# Antibody mutations at the surface of a DUF6883 protein

The target is a DUF6883 domain-containing protein from Pseudomonadota: MIGSRVPFRNVLVPHEKIVHYLLDLAHPDGGSKATFFSAPGFRPDDPKALADALLERVATNPVVSIRHGRSGAQLAVEGRMPMPDGTSRNVLSVLRHQETGDGVFVTAYPQS

The starting antibody Fv, numbered sequentially along each chain: VH: EVQLVQSGAEVKKPGSSVKVSCKASGGTLDDYTVSWVRQAPGQGLEWMGGIEIVEGSTNYAQKFQGRVTITADESTSTAYMELSSLRSEDTAVYYCARRENSYRDELSWGQGTLVTVSS VL: NFMLTQPHSVSESPGKTVTISCTRSSGSIRDASVYWYQQRPGSAPTTVIYRNTKRASGVPDRFSGSIDSSSNSASLTISGLKTEDEADYYCQSSEKNKPIGVFGGGTKLTVL

Predicted starting complex, target first:
């Protein structure tokens, strides 16, 4: 619930989300997310670094919103993310609840 | 595979507004952009704007800024494009297009909606 | 803000090869992925090429896409030209760091 950590058994961050979306500077929607994550040092040739950082945010940050849709709930967590260059950025991460009880990573973007 | 079904053709008077719907079936609920593209008779494709479904952010071509509003309703898997202050030059087929998810790039197109603006 | 320029029309004989160019007016052609669409009269467009070079599902391998940084352009090449390839072809890209789409003006391909 809001203020608590996500209720998921496991959290999945698909490899394709990292390499073909969050770190893809040539993404068809302009690559703004990739610019955001690449600037402080996340790199597409080390996708695990970003995946681990996202998993850490989900594990430690509280749920700030819940949206109910046709396919179930989407949960957002928000907090400061340490970056490879030593800076810190406020990031909102969105996950969807699967039938298995797992959470699947949907997106992340800067939040001011 | 995502399939997109648009609302039916419309005939509008100059100065009025039109709202075209685009309902998705299939595909996974994920972060994706729904784009709106129009094509006047005998003319090329023209990008109008889009909405990022999860963020809710919208972006519009400068030509349409102030006249177009794009919205989405996740509970019905439907996106909407509303164009106001219609003129005869807005007579076109209006398409929606979207990807299955944020990292699958192949676009699916709706069937198109003819909007005719005449007095 | 940039434009994508295509020739208005191209024509070639069956069995030959045609190349349709798509030149970006400012910024780099590599700033975002290039897509190619085919549109037959009375029909919605369909994707032929995505991510510069990748063929969409069901597209024959005689269709290919390429990028040339030195001319700041993309190309759609159709070899073994068939009469069913007669259509309008559009390239599309986006602004860097913004989800603002841009279409080329379109090219009418005639197979004589």
């Amino acid at each position: 619930m809001i203020g608590s950590r996500v209720p998921f058994r496991n959290v999945l961050v698909p490899h394709e989300k990292i390499v073909h979306y969050l770190l893809d500077l040539a993404h068809p929607d302009g690559g703004s997310k990739a610019t955001f994550f690449s600037a402080p040092g996340f790199r597409p040739d080390d996708p695990k670094a970003l995946a681990d950082a996202l998993l850490e945010r989900v594990a430690t940050n509280p749920v700030v919103s819940i949206r109910h849709g046709r396919s179930g709930a989407q949960l957002a967590v928000e907090g400061r993310m340490p970056m490879p260059d030593g800076t810190s950025r406020n990031v909102l991460s969105v996950l969807r609840h699967q039938e298995t009880g797992d959470g699947v990573f949907v997106t992340a973007y800067p939040q001011s | 595979e995502v399939q997109l079904v648009q609302s039916g053709a419309e005939v509008k008077k100059p100065g009025s507004s039109v709202k075209v719907s685009c309902k998705a079936s299939g595909g996974t609920l994920d972060d994706y952009t729904v784009s709106w593209v129009r094509q006047a008779p005998g003319q090329g494709l023209e990008w109008m704007g889009g909405i990022e479904i999860v963020e809710g952010s919208t972006n519009y071509a400068q030509k349409f800024q102030g006249r177009v509003t794009i919205t989405a309703d996740e509970s019905t898997s439907t996106a909407y494009m509303e164009l106001s202050s219609l003129r005869s030059e807005d007579t076109a087929v209006y398409y929606c297009a979207r990807r299955e998810n944020s990292y699958r790039d192949e676009l699916s197109w709706g069937q198109g909606t003819l909007v005719t603006v005449s007095s | 803000n940039f434009m994508l320029t295509q020739p208005h029309s191209v024509s070639e004989s069956p069995g030959k090869t045609v190349t349709i160019s798509c030149t970006r007016s400012s910024g780099s052609i590599r700033d975002a992925s290039v897509y190619w669409y085919q549109q037959r009269p009375g029909s919605a467009p369909t994707t032929v090429i995505y991510r510069n070079t990748k063929r969409a599902s069901g597209v024959p391998d005689r269709f290919s896409g390429s990028i040339d940084s030195s001319s700041n352009s993309a190309s759609l090449t159709i070899s073994g030209l068939k009469t069913e390839d007669e259509a309008d072809y559009y390239c599309q890209s986006s602004e860097k760091n913004k989800p603002i789409g841009v279409f080329g003006g379109g090219t009418k391909l005639t197979v004589l």

Every structure and every effect on binding here comes from computation, and none has been measured.

## The heavy chain against the target's strands

Heavy-chain Leu29 to Glu with Val54 to His: good idea or bad idea? Neither, really, as predicted binding holds steady. In CDR-H1, Leu29 rests against target Arg70, Ser71 and Arg96, while Glu finds no lasting partner. In CDR-H2, His54 still leans on target Val94 and Thr107 but loses Val106 and a backbone hydrogen bond to Arg67. The contacts don't explain why this costs so little. The starting design remains the current lead until a round improves on it.

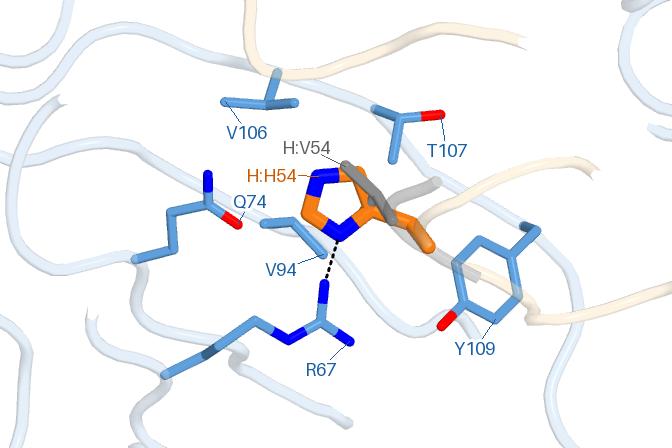
Heavy-chain Val54 to His, with the old side chain gray, the new one orange, and target residues including Arg67, Val94 and Thr107 blue. The close-ups each come from a single predicted structure, whose polar contacts are dashed; the description keeps to bonds found in a majority of the models.

True or false: heavy-chain Glu55 to Val loosens binding? False; the prediction is roughly equal. This CDR-H2 residue gives up its salt bridge to target Lys33 but stays against Tyr109, suggesting that the charge pair adds little overall.

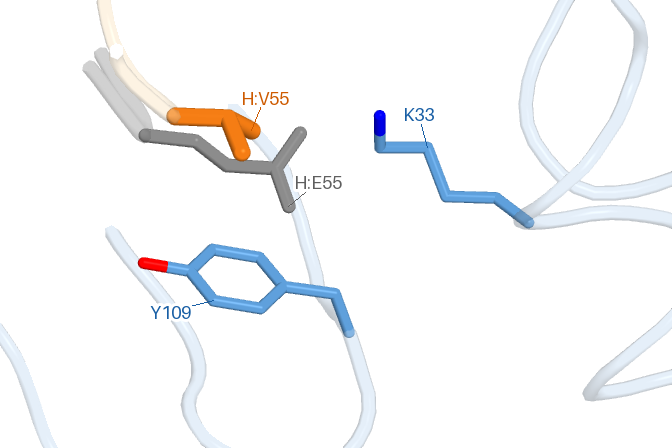
Heavy-chain Glu55 to Val beside target Lys33 and Tyr109.

## CDR-L3 and the neighbors of target Lys17

Would I regret ordering light-chain Ser94 to Tyr? Not really; modelled binding is unchanged. The CDR-L3 serine only grazes target His27, Pro28 and Gly30, whereas the ring settles onto Pro28. Lost heavy-chain hydrogen bonds to target Arg96 and Lys17 may offset that gain.

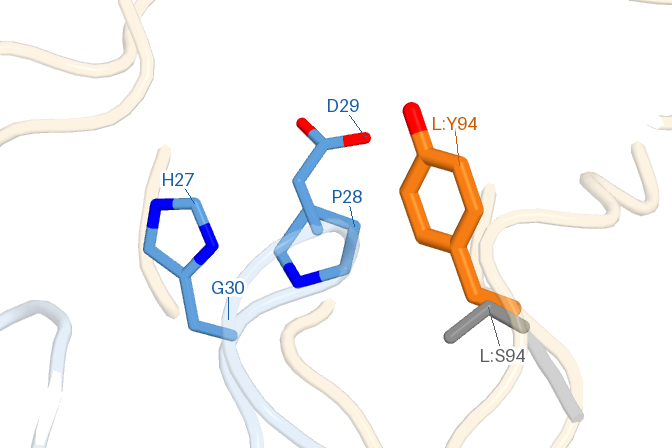
Light-chain Ser94 to Tyr near target His27, Pro28 and Gly30.

Would light-chain Pro99 to Arg make a stronger or weaker candidate? Neither; it is predicted to be equivalent. Both side chains lie against target Asp29, and arginine forms no salt bridge despite the opposite charge. Nearby, heavy-chain Arg99 and Asp105 slip off target Pro28.

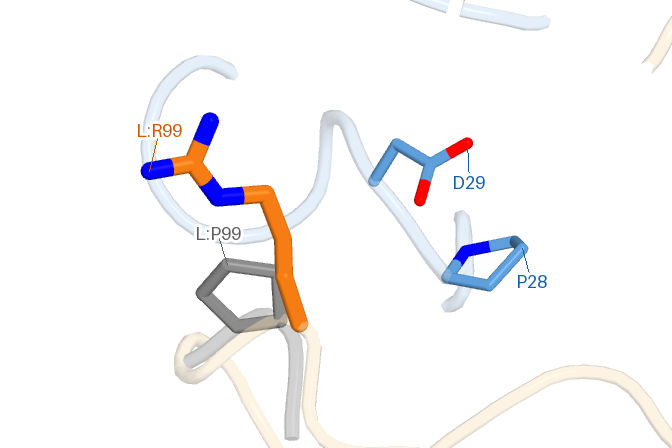
Light-chain Pro99 to Arg beside target Pro28 and Asp29.

Say we combine heavy-chain Asp30 to Met and Ser102 to Leu: gain, loss, or no real change? No real change in computed binding. Met30 gives up a salt bridge to target Lys17 and merely brushes Arg96. In CDR-H3, Ser102 touches target Tyr21 and hydrogen-bonds to Lys17 and, through its backbone, His27. Leucine instead lies along Lys17, perhaps compensating with nonpolar contact.

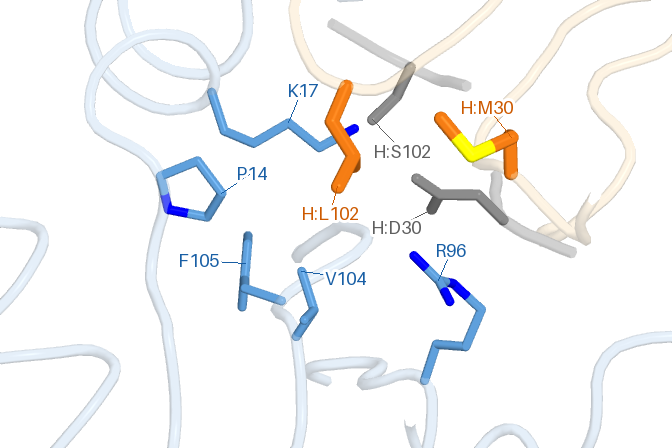
Heavy-chain Ser102 to Leu and Asp30 to Met near target Lys17 and Arg96, with the old binder laid onto the new pose.

How about heavy-chain Asp30 to Lys, good idea or bad? Bad idea; predicted binding drops. The salt bridge to target Lys17 disappears, and the new lysine hardly reaches Arg96. Methionine also loses that bridge, without an overall penalty in its paired round, so the likelier problem is a positive charge near two positive target residues.

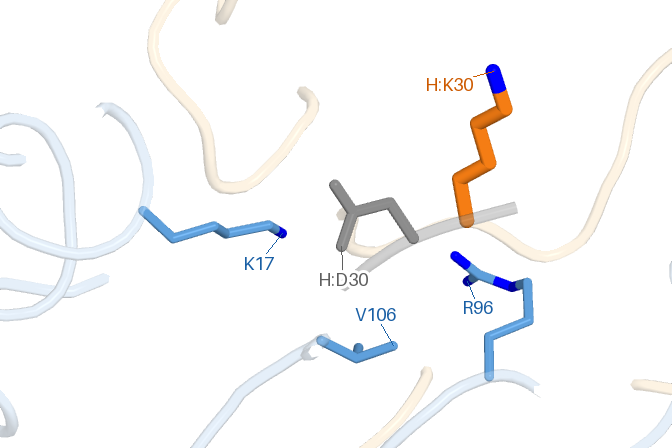
Heavy-chain Asp30 to Lys with target Lys17, Arg96 and Val106.

True or false: light-chain Glu95 to Leu plus Lys96 to Arg binds less tightly than the current lead? False; expected binding is about equal. Both CDR-L3 positions skim target Gly30 before and after, and the arginine also brushes Leu25. They are probably too peripheral to matter much.

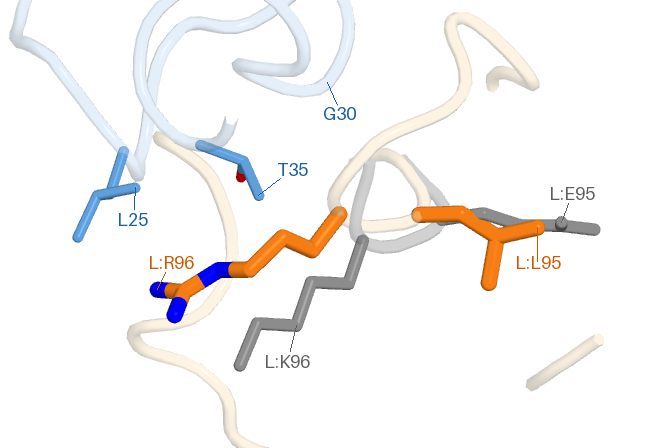
Light-chain Glu95 to Leu and Lys96 to Arg near target Leu25, Gly30 and Thr35.

## Across the heavy-chain loops

Would I regret ordering heavy-chain Leu29 to Tyr with Glu55 to Phe? Probably; modelled binding gets worse. Tyr29 leaves the target's Arg70, Ser71 and Arg96 to hydrogen-bond with Lys17. Phe55 keeps target Tyr109 and adds Leu92, but cannot form the Lys33 salt bridge. The antibody also shifts, breaking other polar links to target Lys17 and Asp29. The two rings may be too bulky together, though neither can be blamed alone.

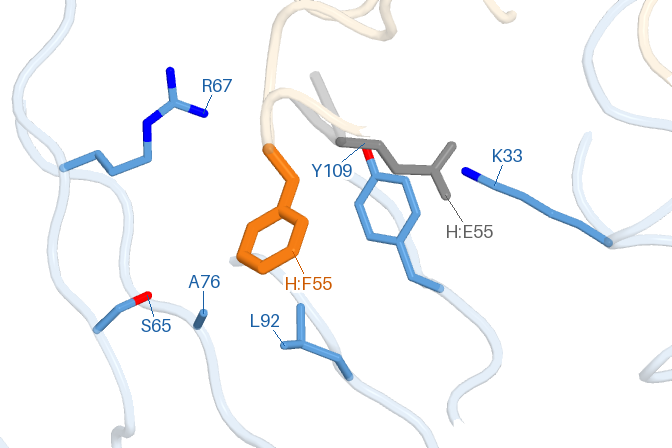
Heavy-chain Glu55 to Phe among target Lys33, Leu92 and Tyr109.

Is heavy-chain Leu29 to Gln a stronger or weaker candidate? Neither, by prediction. Glutamine keeps target Ser71, lets go of Arg70 and Arg96, and makes its backbone hydrogen bond to Gln74 instead. This position apparently doesn't require a hydrophobic side chain.

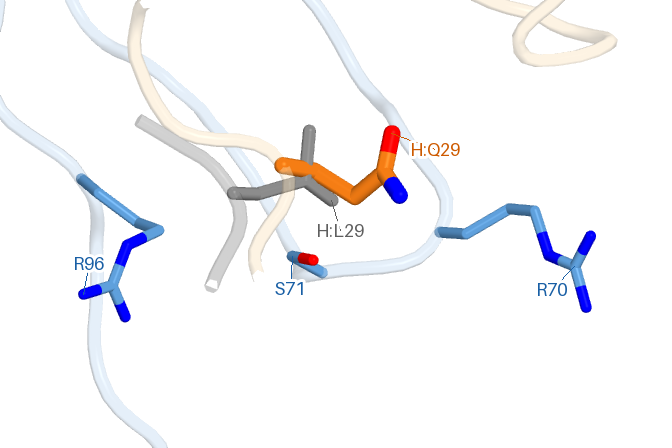
Heavy-chain Leu29 to Gln beside target Arg70, Ser71 and Arg96.

Suppose we build in heavy-chain Leu29 to Phe and Tyr103 to Asn: gain, loss, or neither? No real change is predicted. Phe29 holds on to target Arg96 and exchanges Arg70 and Ser71 for Gln74 and Val106, so a ring can fit here. In CDR-H3, Tyr103 spans target Glu16, Lys17 and His20, while the smaller asparagine reaches only Lys17. The effects could be small or could cancel.

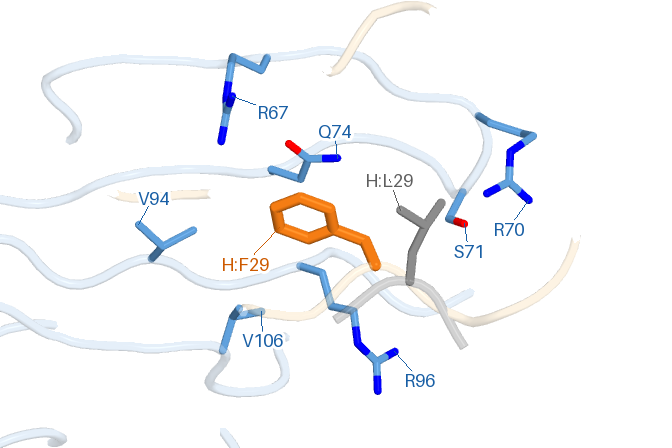
Heavy-chain Leu29 to Phe among target Gln74, Arg96 and Val106.

Heavy-chain Ser102 to Phe: good idea or bad? Neither; computed affinity stays level. Contact with target Tyr21 and the backbone hydrogen bond to His27 survive. The hydrogen bond to Lys17 goes, suggesting that serine's hydroxyl is dispensable.

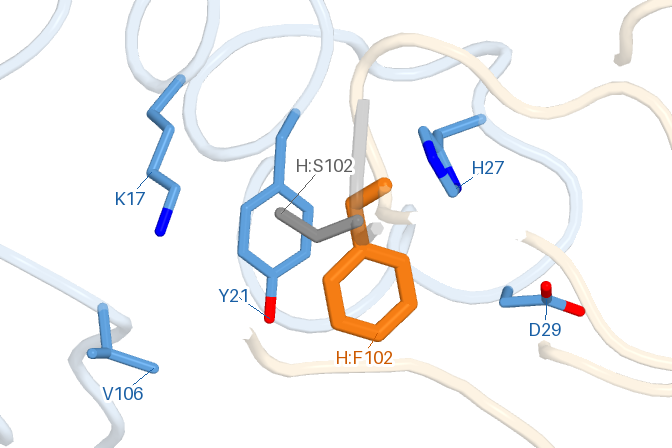
Heavy-chain Ser102 to Phe near target Lys17, Tyr21 and His27.

True or false: heavy-chain Val54 to Gln weakens binding? False; it is modelled as roughly equal. Glutamine hydrogen-bonds to target Arg67 and Gln74 and stays against Val106 and Thr107, but loses Val94. This looks like an even trade of hydrophobic contact for polar contact.

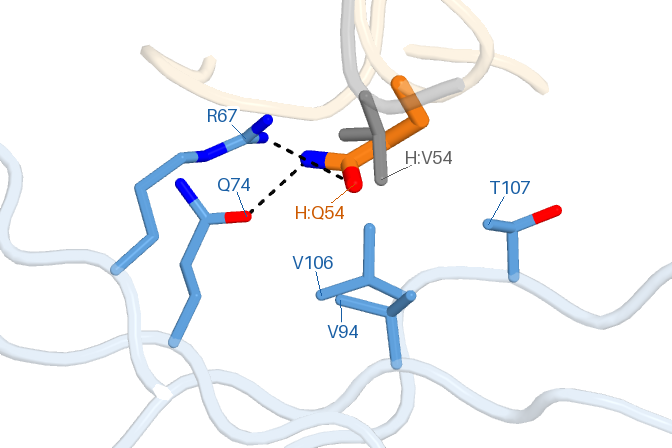
Heavy-chain Val54 to Gln with target Arg67, Gln74, Val94 and Val106.

## Around target Pro28, Tyr21 and Lys33

Is light-chain Tyr35 to Ala a mutation I'd regret ordering? No, it improves predicted binding. The CDR-L1 tyrosine sits against target Pro28, while alanine makes no persistent contact. The contacts don't explain the gain, though the ring may crowd the target's loop. This variant becomes the current lead.

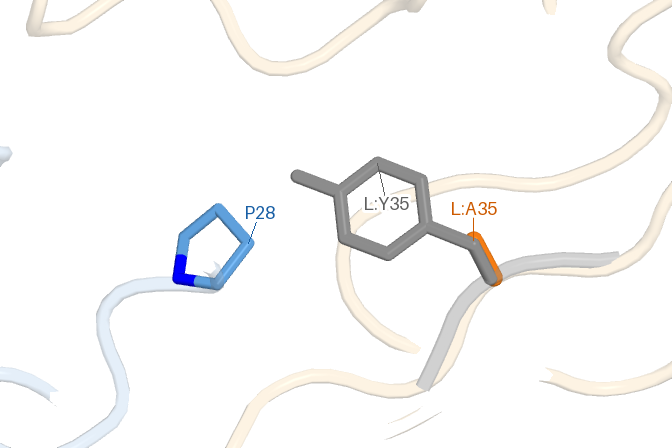
Light-chain Tyr35 to Ala beside target Pro28.

Would adding heavy-chain Ile53 to Val and Ser102 to Gly give a stronger or weaker candidate? Stronger, the prediction says. Position 53 only grazes target Arg67 either way. Gly102 keeps the backbone hydrogen bond to target His27 while releasing Lys17 and Tyr21, and Lys17 switches its salt bridge from heavy-chain Asp30 to Asp31. Glycine's flexibility may help the loop settle, but the mutations aren't tested separately. Both join the current lead.

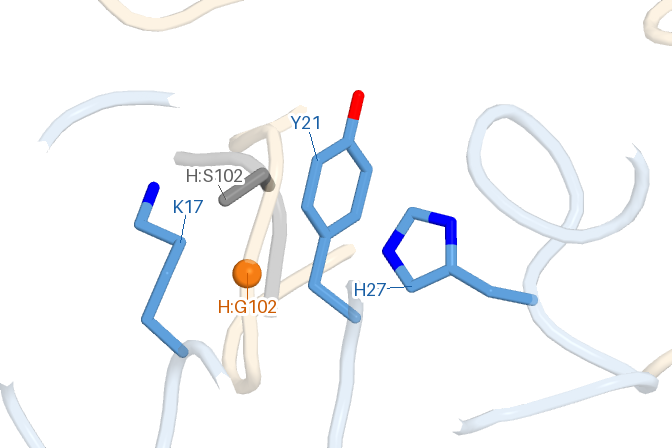
Heavy-chain Ser102 to Gly with target Lys17, Tyr21 and His27.

Say we add heavy-chain Glu52 to Ile: gain, loss, or no real change? A predicted gain. The CDR-H2 glutamate hydrogen-bonds to target Tyr21 and forms a salt bridge with Lys33, whereas isoleucine only brushes those residues and Asp29. Burying a carboxylate near the acidic Asp29 may cost more than its bonds repay. Elsewhere, heavy-chain Asp30 gains a hydrogen bond to target Gln74, and light-chain Asn97 meets target Ser32. Ile52 is carried forward.

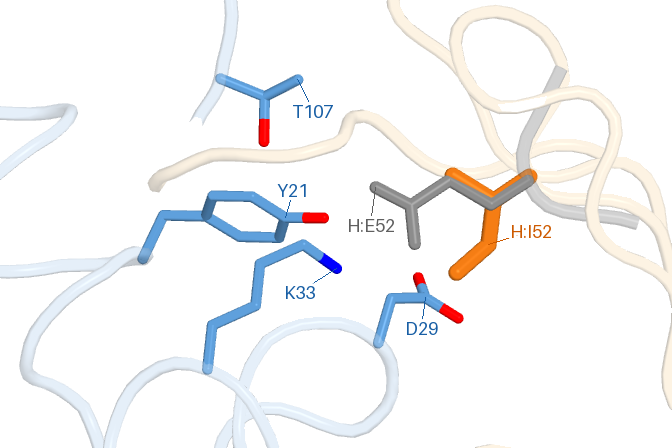
Heavy-chain Glu52 to Ile among target Tyr21, Asp29 and Lys33.

## The target's His20 helix and Val94 patch

Heavy-chain Tyr103 to Thr: good idea or bad? Neither, really; expected binding holds steady. In the current lead, tyrosine rests on target His20. Threonine keeps that contact and adds a hydrogen bond to Glu16, which may do little more than replace a bond to water. Tyr103 stays.

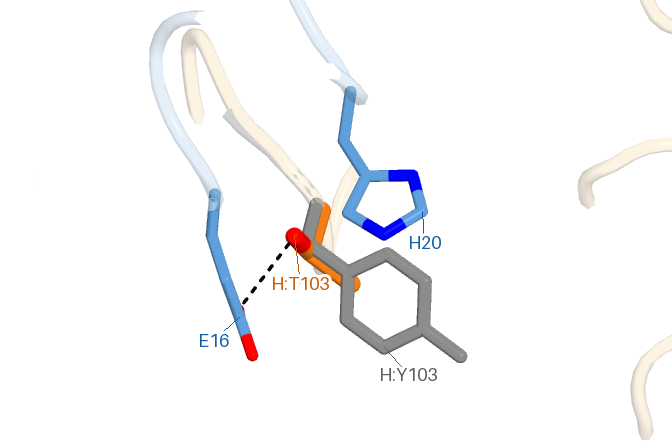
Heavy-chain Tyr103 to Thr beside target Glu16 and His20.

True or false: heavy-chain Val54 to Asp with light-chain Ala32 to Leu binds less tightly than the current lead? True, and the predicted loss is large. Asp54 gains a hydrogen bond to target Gln74 and a salt bridge to Arg96, but leaves Val94 and puts a charge against the nonpolar Val106. Leu32 loses alanine's faint contact with target Ala26, and neighboring light-chain Ser33 loses its backbone-to-backbone bond there. A buried charge, a displaced CDR-L1, or both could be responsible. Neither mutation is kept.

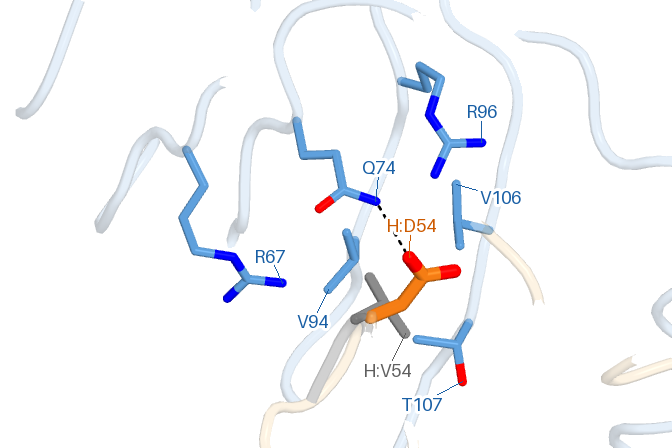
Heavy-chain Val54 to Asp among target Gln74, Val94, Arg96 and Val106.

## The whole interface

The best design combines light-chain Tyr35 to Ala with heavy-chain Glu52 to Ile, Ile53 to Val and Ser102 to Gly. It is predicted to bind far better than the start, with a confidently modelled interface.

Its sequence: VH: EVQLVQSGAEVKKPGSSVKVSCKASGGTLDDYTVSWVRQAPGQGLEWMGGIIVVEGSTNYAQKFQGRVTITADESTSTAYMELSSLRSEDTAVYYCARRENGYRDELSWGQGTLVTVSS VL: NFMLTQPHSVSESPGKTVTISCTRSSGSIRDASVAWYQQRPGSAPTTVIYRNTKRASGVPDRFSGSIDSSSNSASLTISGLKTEDEADYYCQSSEKNKPIGVFGGGTKLTVL

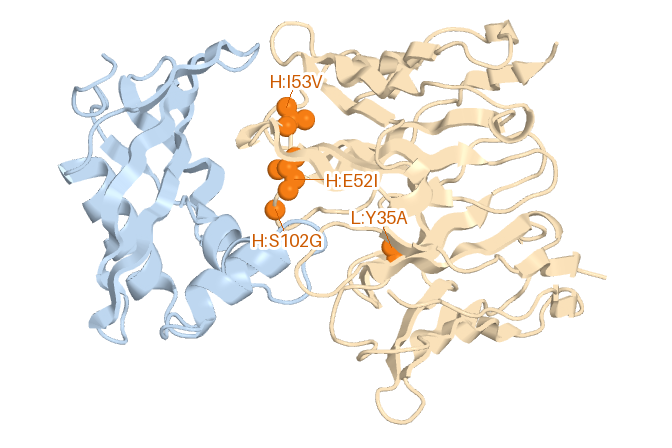
The final complex, with the target pale blue, the binder pale orange, and side chains that differ from the start as orange spheres.

The predictions favor a binder that holds the target from His20 to Thr35 largely through polar side chains and backbone. Heavy-chain Arg99 and Thr33 offer a positive charge and a hydroxyl to target Asp29. Heavy-chain Asp105 and the Gly102 backbone bond to target His27, while heavy-chain Asn101 and Tyr103 cover target Tyr21 and His20. Light-chain Arg51 pairs with target Asp24, and the small polar light-chain Ser33 and Asn97 bond to target Ala26 and Thr35.

On the target's strands, heavy-chain Val54 sits against target Val94 and Val106, with His and Gln also tolerated. Acidic heavy-chain Asp30 suits target Arg96. Heavy-chain Glu55 meets target Tyr109 and Lys33, although Val does about as well, and heavy-chain positions 29 and 103 accept varied side chains.

Extra contacts alone don't reliably raise predicted affinity. The modelled gains come with a small residue at light-chain 35, a nonpolar one at heavy-chain 52, and heavy-chain Gly102 together with Val53. The predictions argue against lysine at heavy-chain 30, against heavy-chain Tyr29 paired with Phe55, and most strongly against heavy-chain Asp54 combined with light-chain Leu32.